# Side-chain edits in a minibinder against a bacterial carrier domain

The target was a bacterial carrier domain-containing protein.

Target sequence: MDSLDTKVKNIIAGILGVSVENINDDTAIGDLVEWDSLHHIHIIAAIEKEFGFRFTPDVMMDLEDVSDIVSATEERAGK

Starting minibinder: SPMVRSIARAIYVLIREAILTDDARELRDLLRQVIARYAILKALEDPGNEEIRNLIRLAERVIRYIREKLRAQ

Computed backbone of the complex, before any changes:
Amino acid sequence: MDSLDTKVKNIIAGILGVSVENINDDTAIGDLVEWDSLHHIHIIAAIEKEFGFRFTPDVMMDLEDVSDIVSATEERAGK
Amino acid sequence: SPMVRSIARAIYVLIREAILTDDARELRDLLRQVIARYAILKALEDPGNEEIRNLIRLAERVIRYIREKLRAQ
């Protein structure tokens, strides 16, 4: 549970109230009934808090799947 | 549409702030700002414009969220 990818997936699963095994790299907003627009922003806010940065609004709006979120987080966290 | 994207950016920022604060005065101010954007989106509403319709639905969901959070105060 120490990789950034693993941390992001655990955050998503926790916010959505689903098992992390349901979260794959291409899982996106709308793919799960739990992953609606409001929960999406909760996920983003939780990631910002965990990694100590803020996404710009344009980036927030363009994040769709897990791989998008992981890549955008990697770019900003610890870099 | 640049105007619609500008409204969308404002709504996303307002949602993030509404999630982060428990202060009733801040929540009421955020609610007013979301309602203002909602009114603009309703004035622009067009059955053929899915982007605007999606933003209207998001604004409505956020209004409910903030009102619920205020009620929990």
């Amino acid at each position: 549970m120490d990789s950034l990818d693993t941390k992001v997936k655990n955050i998503i699963a926790g916010i959505l109230g689903v098992s992390v095994e349901n979260i794959n790299d291409d899982t996106a907003i709308g793919d799960l009934v739990e992953w609606d627009s409001l929960h999406h922003i909760h996920i983003i806010a939780a990631i910002e808090k965990e990694f100590g940065f803020r996404f710009t609004p344009d980036v927030m709006m363009d994040l769709e799947d897990v791989s998008d979120i992981v890549s955008a987080t990697e770019e900003r966290a610890g870099k | 549409s640049p105007m619609v994207r500008s409204i969308a950016r404002a709504i996303y920022v307002l949602i993030r702030e509404a999630i982060l604060t428990d202060d009733a005065r801040e929540l009421r101010d955020l609610l007013r700002q979301v309602i203002a954007r909602y009114a603009i989106l309703k004035a622009l509403e067009d059955p053929g414009n899915e982007e605007i319709r999606n933003l209207i639905r998001l604004a409505e969901r956020v209004i409910r969220y903030i009102r619920e959070k205020l009620r929990a105060q």

All structures and effects on binding were computed, not measured, and reflect how a structure prediction model judged the interface.

## Helix 2 and the contacts around target L38

The first candidate, A39G in binder helix 2, was predicted to leave binding unchanged. Neither alanine nor glycine kept up a contact with the target. Glycine tends to weaken helices, but no such cost was evident at the interface, and the starting sequence remained the working design.

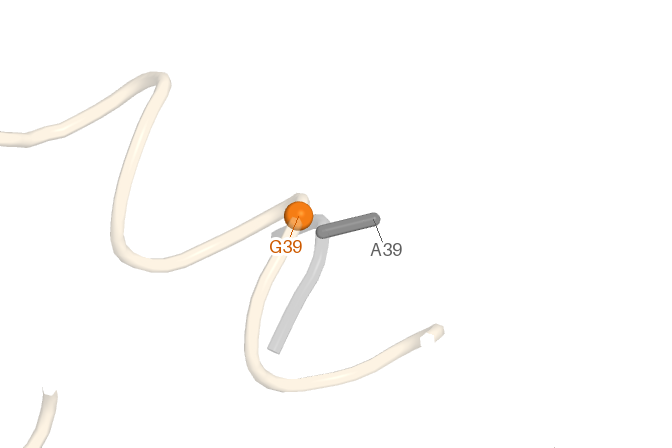
The A39G site, with no target residue near enough to draw; close-ups show the old side chain in gray, the new one in orange and any target residues in blue. The close-ups each come from a single predicted structure, whose polar contacts are dashed; the text goes by what most predictions agree on, which may be fewer bonds.

R61A, in binder helix 3, was predicted to be harmless. The arginine had formed a salt bridge with target D36 and rested against target L38, whereas alanine only grazed L38. The salt bridge therefore appeared dispensable, perhaps because water competes well for such charged groups. With nothing gained, the edit was not kept.

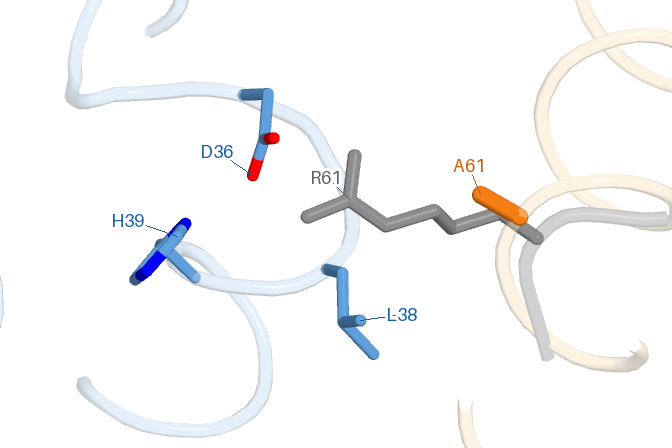
R61A beside target D36, L38 and H39.

Predicted affinity held steady with R28D. This helix 2 position had no lasting contact with the target in either form, which probably explained why even a charge reversal was tolerated. The working design retained arginine.

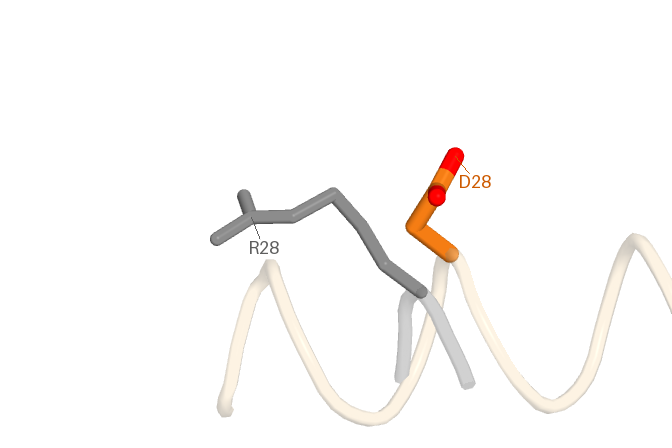
The R28D site, with no target residue close enough to show.

R61Y was predicted to diminish binding sharply and was discarded. Tyrosine lost both the salt bridge to target D36 and the packing against target L38, and found no stable partner in their place. Since alanine had given up most of the same interactions without penalty, their loss was an insufficient explanation. The rigid aromatic ring may instead have been hard to accommodate where a flexible or small side chain fitted.

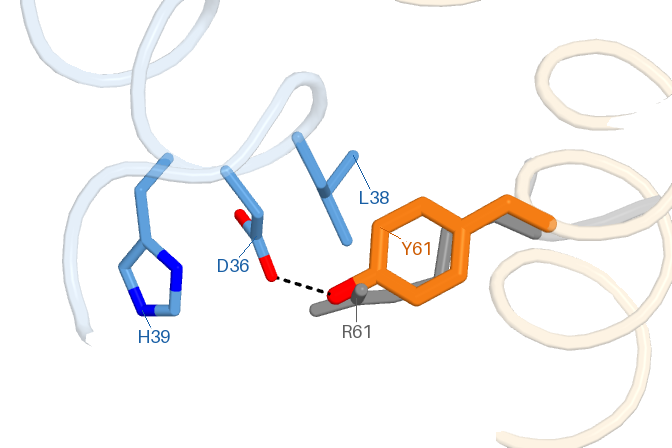
R61Y with target D36, L38 and H39.

The candidate carrying Y65S, one turn further along helix 3, showed no appreciable change in predicted affinity. Tyrosine had lain against target L38 and H42, while the much shorter serine engaged neither. The ring thus seemed to cover this patch without being essential. The working design stayed as it was.

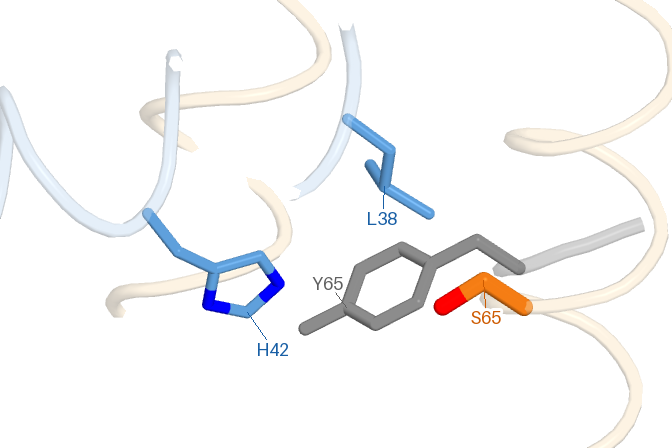
Y65S alongside target L38 and H42.

## Helix 1 and positions outside the contact surface

In binder helix 1, R16W was predicted to be very harmful. Arginine had made a salt bridge with target E48, donated a hydrogen bond to the backbone of target F55, and packed against target M60 and R54, despite sharing the latter's positive charge. With tryptophan, the binder could not be placed reliably on the target, so no new contacts could be assigned. A bulky, neutral ring was presumably unable to reproduce arginine's combination of reach, charge and hydrogen bonding. The edit was rejected.

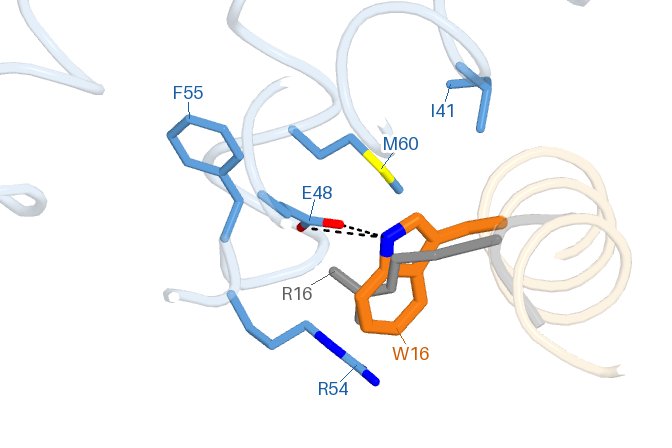
R16W among target I41, E48, R54, F55 and M60.

A43E was predicted to have a neutral effect and was not carried forward. Neither the original alanine nor the longer, negatively charged glutamate engaged the target consistently, in keeping with the other helix 2 positions examined.

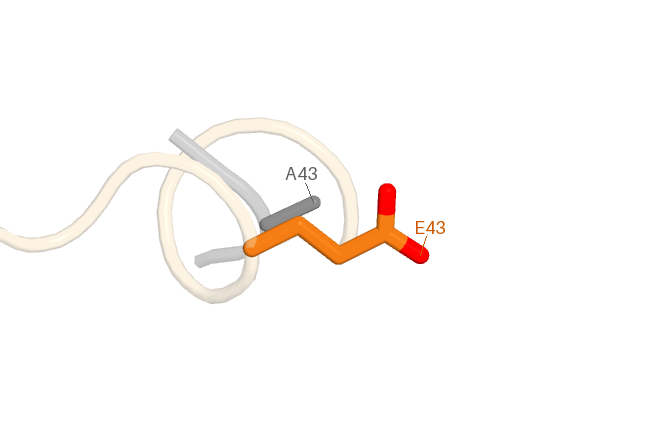
The A43E site, without any target residue in drawing range.

I11L, in helix 1, was predicted to boost binding and became part of the working design. The contacts did not explain the gain, since neither isoleucine nor leucine touched the target persistently. Leucine branches further from the backbone and generally suits a helix better, so it may have steadied the segment that presented binder Y12 and R16 to the target, although this remained conjecture.

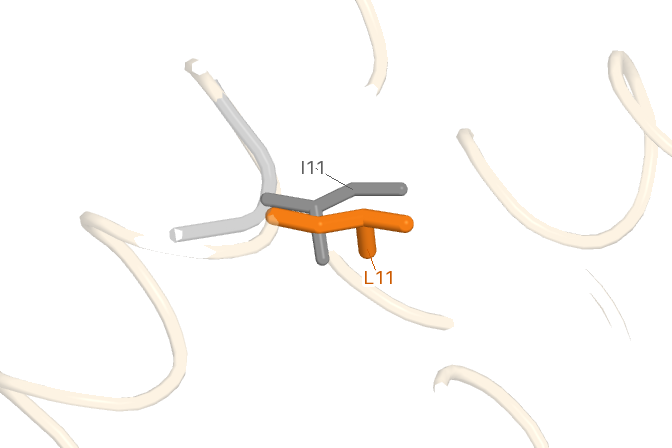
I11L, with no target residue near enough to appear.

## Along helix 3

Predicted affinity decreased when V62I was added to the new working design. Valine had lightly brushed target L38, but isoleucine held no regular contact with the target. Other contacts also changed: binder I15 gained packing against target L38, while binder L58 lost its contact with target S37. The extra carbon may have nudged the helices into a less favorable seating. Valine was retained.

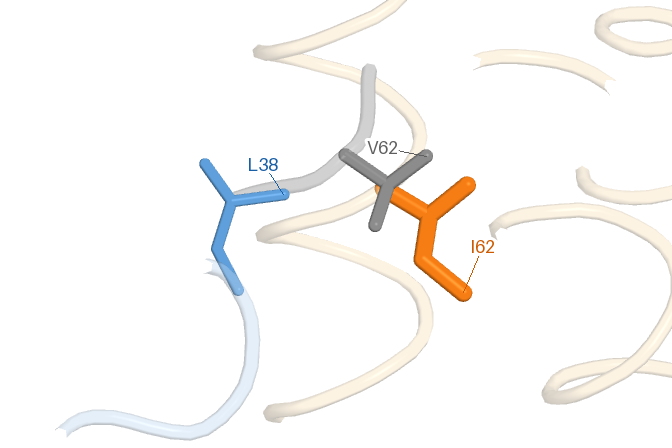
V62I next to target L38.

R71A, near the binder's C-terminus, was predicted to be neither helpful nor harmful. The position had no sustained target contact before or after the edit, suggesting that its charge contributed little to the interface. The edit was set aside.

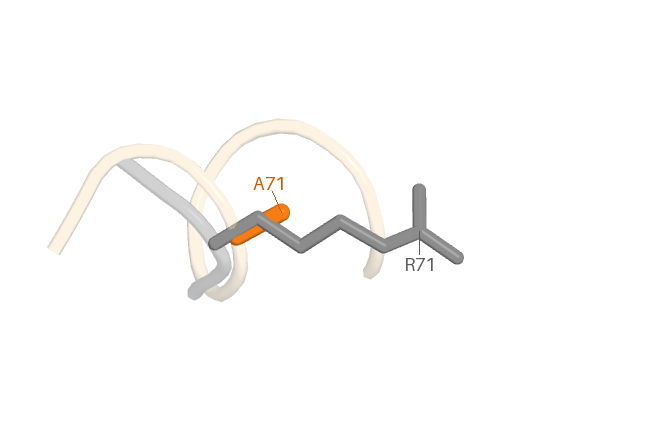
The R71A site, too far from the target for any of its residues to be drawn.

With Y65F, predicted binding stayed about the same, and the working design kept tyrosine. Phenylalanine preserved the packing against target L38 and H42. The hydroxyl group therefore seemed unnecessary, as might be expected at a position that had already tolerated removal of the whole ring.

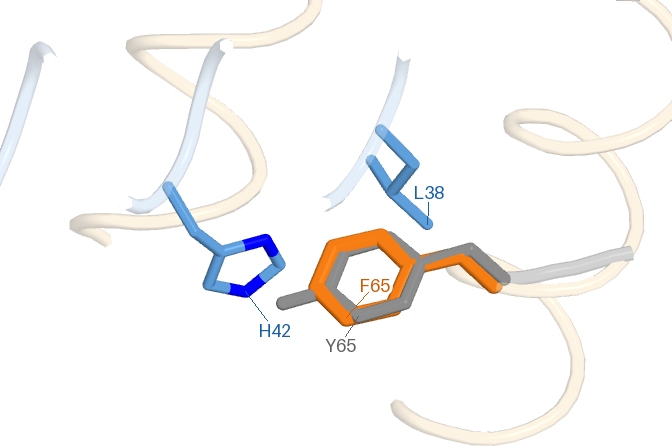
Y65F with target L38 and H42.

The next candidate, R57M, was also predicted to be harmless. Exchanging the binder's charged arginine for a hydrophobic methionine neither removed nor created a stable contact with the target, and the edit was not adopted.

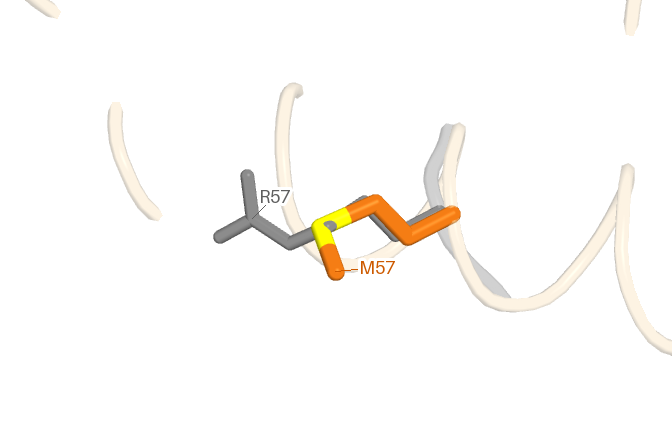
R57M, with no target residue close enough for display.

## The helix 1 face and the neighboring helices

I19Q caused a large decrease in predicted affinity and was dropped. This helix 1 isoleucine had nestled against target I41 and H42, whereas the glutamine candidate yielded no trustworthy bound arrangement. A plausible reason was that the site called for a nonpolar surface: an amide pressed against target I41 would have to shed water without necessarily recovering its hydrogen bonds.

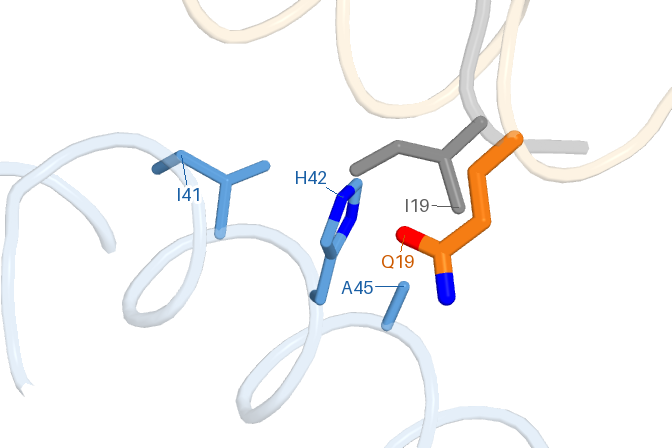
I19Q near target I41, H42 and A45.

A39D made no evident difference to predicted binding and was not retained. Like alanine and glycine at this helix 2 position, aspartate formed no enduring contact with the target. That three such different residues performed alike suggested that the position played little part in recognition.

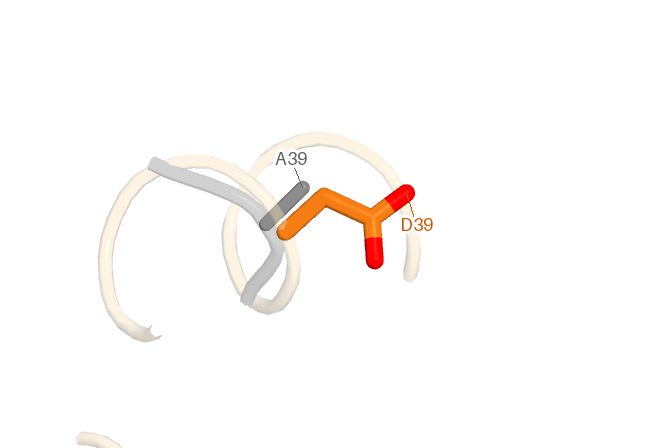
The A39D site, with no target residue nearby to draw.

R16L was predicted to diminish binding severely. Leucine packed against target I41 and A45, but gave up arginine's salt bridge to target E48, its hydrogen bond to the F55 backbone and its packing with E48, R54 and M60. The neighboring salt bridge between binder E17 and target R54 also disappeared. Together with R16W, this result implied that hydrophobic side chains, whether aromatic or aliphatic, were poor substitutes for the polar interactions at this site. Arginine stayed in the working design.

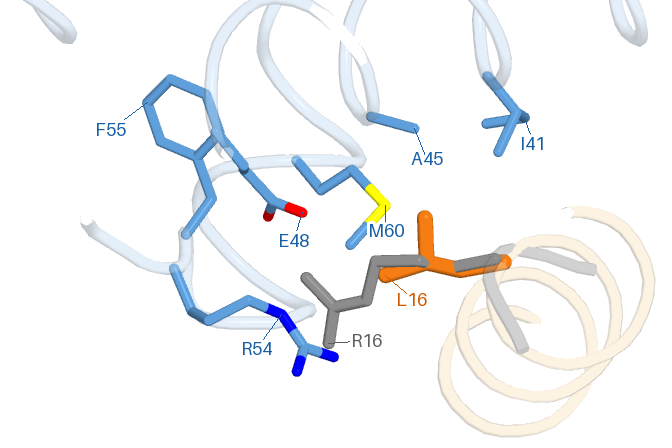
R16L amid target I41, A45, E48, R54, F55 and M60.

Predicted affinity increased with I15A, which joined I11L in the working design. Both isoleucine and alanine at this helix 1 position sat against target I41, so the contact alone did not account for the improvement. One possibility was that a methyl group sufficed to meet I41, and that removing the branched bulk let the surrounding surfaces settle together more comfortably. Alanine's strong preference for helices may also have contributed.

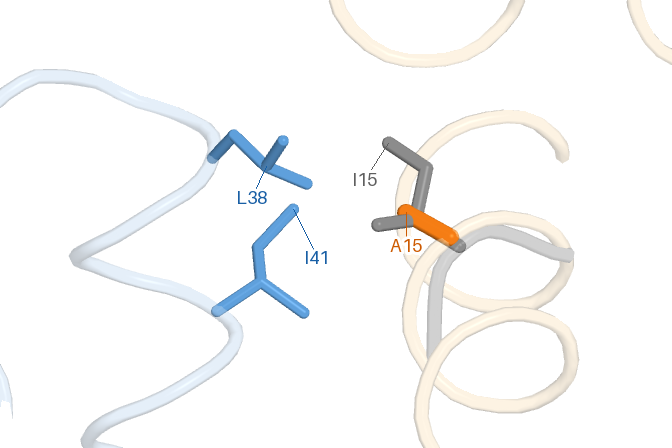
I15A beside target L38 and I41.

R57M, tried again in the working design that now contained A15, left predicted affinity essentially level. Neither arginine nor methionine at this helix 3 position engaged the target steadily, just as before, and arginine was kept.

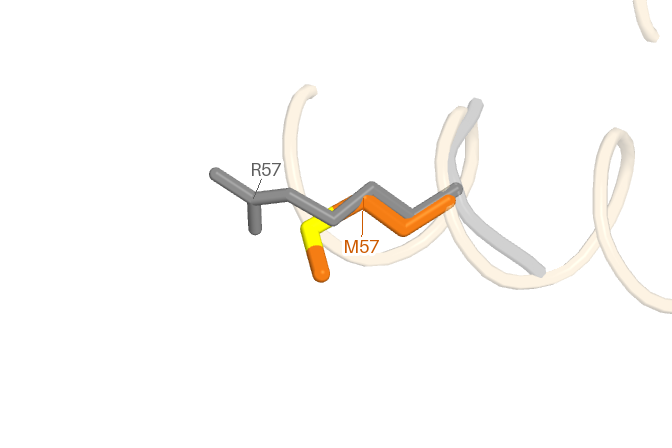
R57M in the A15 background, with no target residue close enough to include.

In the same background, Y65F was predicted to be harmless but offered no advantage. Either aromatic ring lay against target L38 and H42, again suggesting little role for the hydroxyl group. The working design was left unchanged.

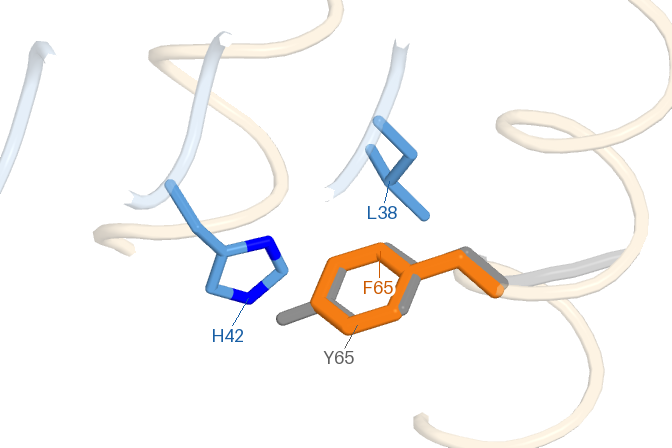
Y65F in the A15 background, shown with target L38 and H42.

## The interface as a whole

The best design carried two edits, I11L and I15A. It was predicted to bind far better than the starting minibinder, and its interface was modelled with confidence.

Final sequence: SPMVRSIARALYVLAREAILTDDARELRDLLRQVIARYAILKALEDPGNEEIRNLIRLAERVIRYIREKLRAQ

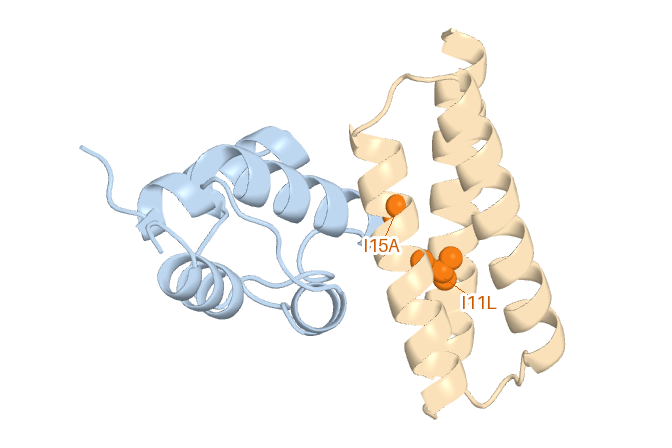
The whole final complex, with the target in pale blue, the binder in pale orange and the side chains changed by I11L and I15A as orange spheres.

Helix 1 supplied most of the modelled interface. Near its start, binder R5 formed salt bridges with target D58 and D62, and binder R9 paired with D58. Both arginines and binder A8 packed against target M61, while binder R9 and V13 met target P57. Binder Y12 spanned target I41, M60 and M61. This arrangement matched positive charges to an acidic patch and nonpolar surfaces to a hydrophobic one, but these positions were never edited, so their individual importance was untested. Relative to the start, binder L58 touched target I41 as well as S37. The salt bridge from binder E17 to target R54 was absent, suggesting that it was not required.

Among the edited positions, the predictions most clearly favored arginine at binder position 16, where it reached target E48 and the F55 backbone, and hydrophobic isoleucine at position 19, against target I41 and H42. They also favored a small alanine at position 15, facing target I41, and leucine at position 11, whose benefit appeared indirect. On helix 3, positions 61 and 65 each tolerated a small side chain, while position 62 did better with valine than with isoleucine. Binder positions 28, 39, 43, 57 and 71 were indifferent to the edits tried.

The changes to avoid, according to the predictions, were a hydrophobic replacement for binder R16, a polar amide in place of I19, and added bulk near target L38 in the form of tyrosine at binder position 61 or isoleucine at 62. Overall, they favored a binder that preserved its arginine anchor and met the surface around target I41 with nonpolar side chains of suitable size.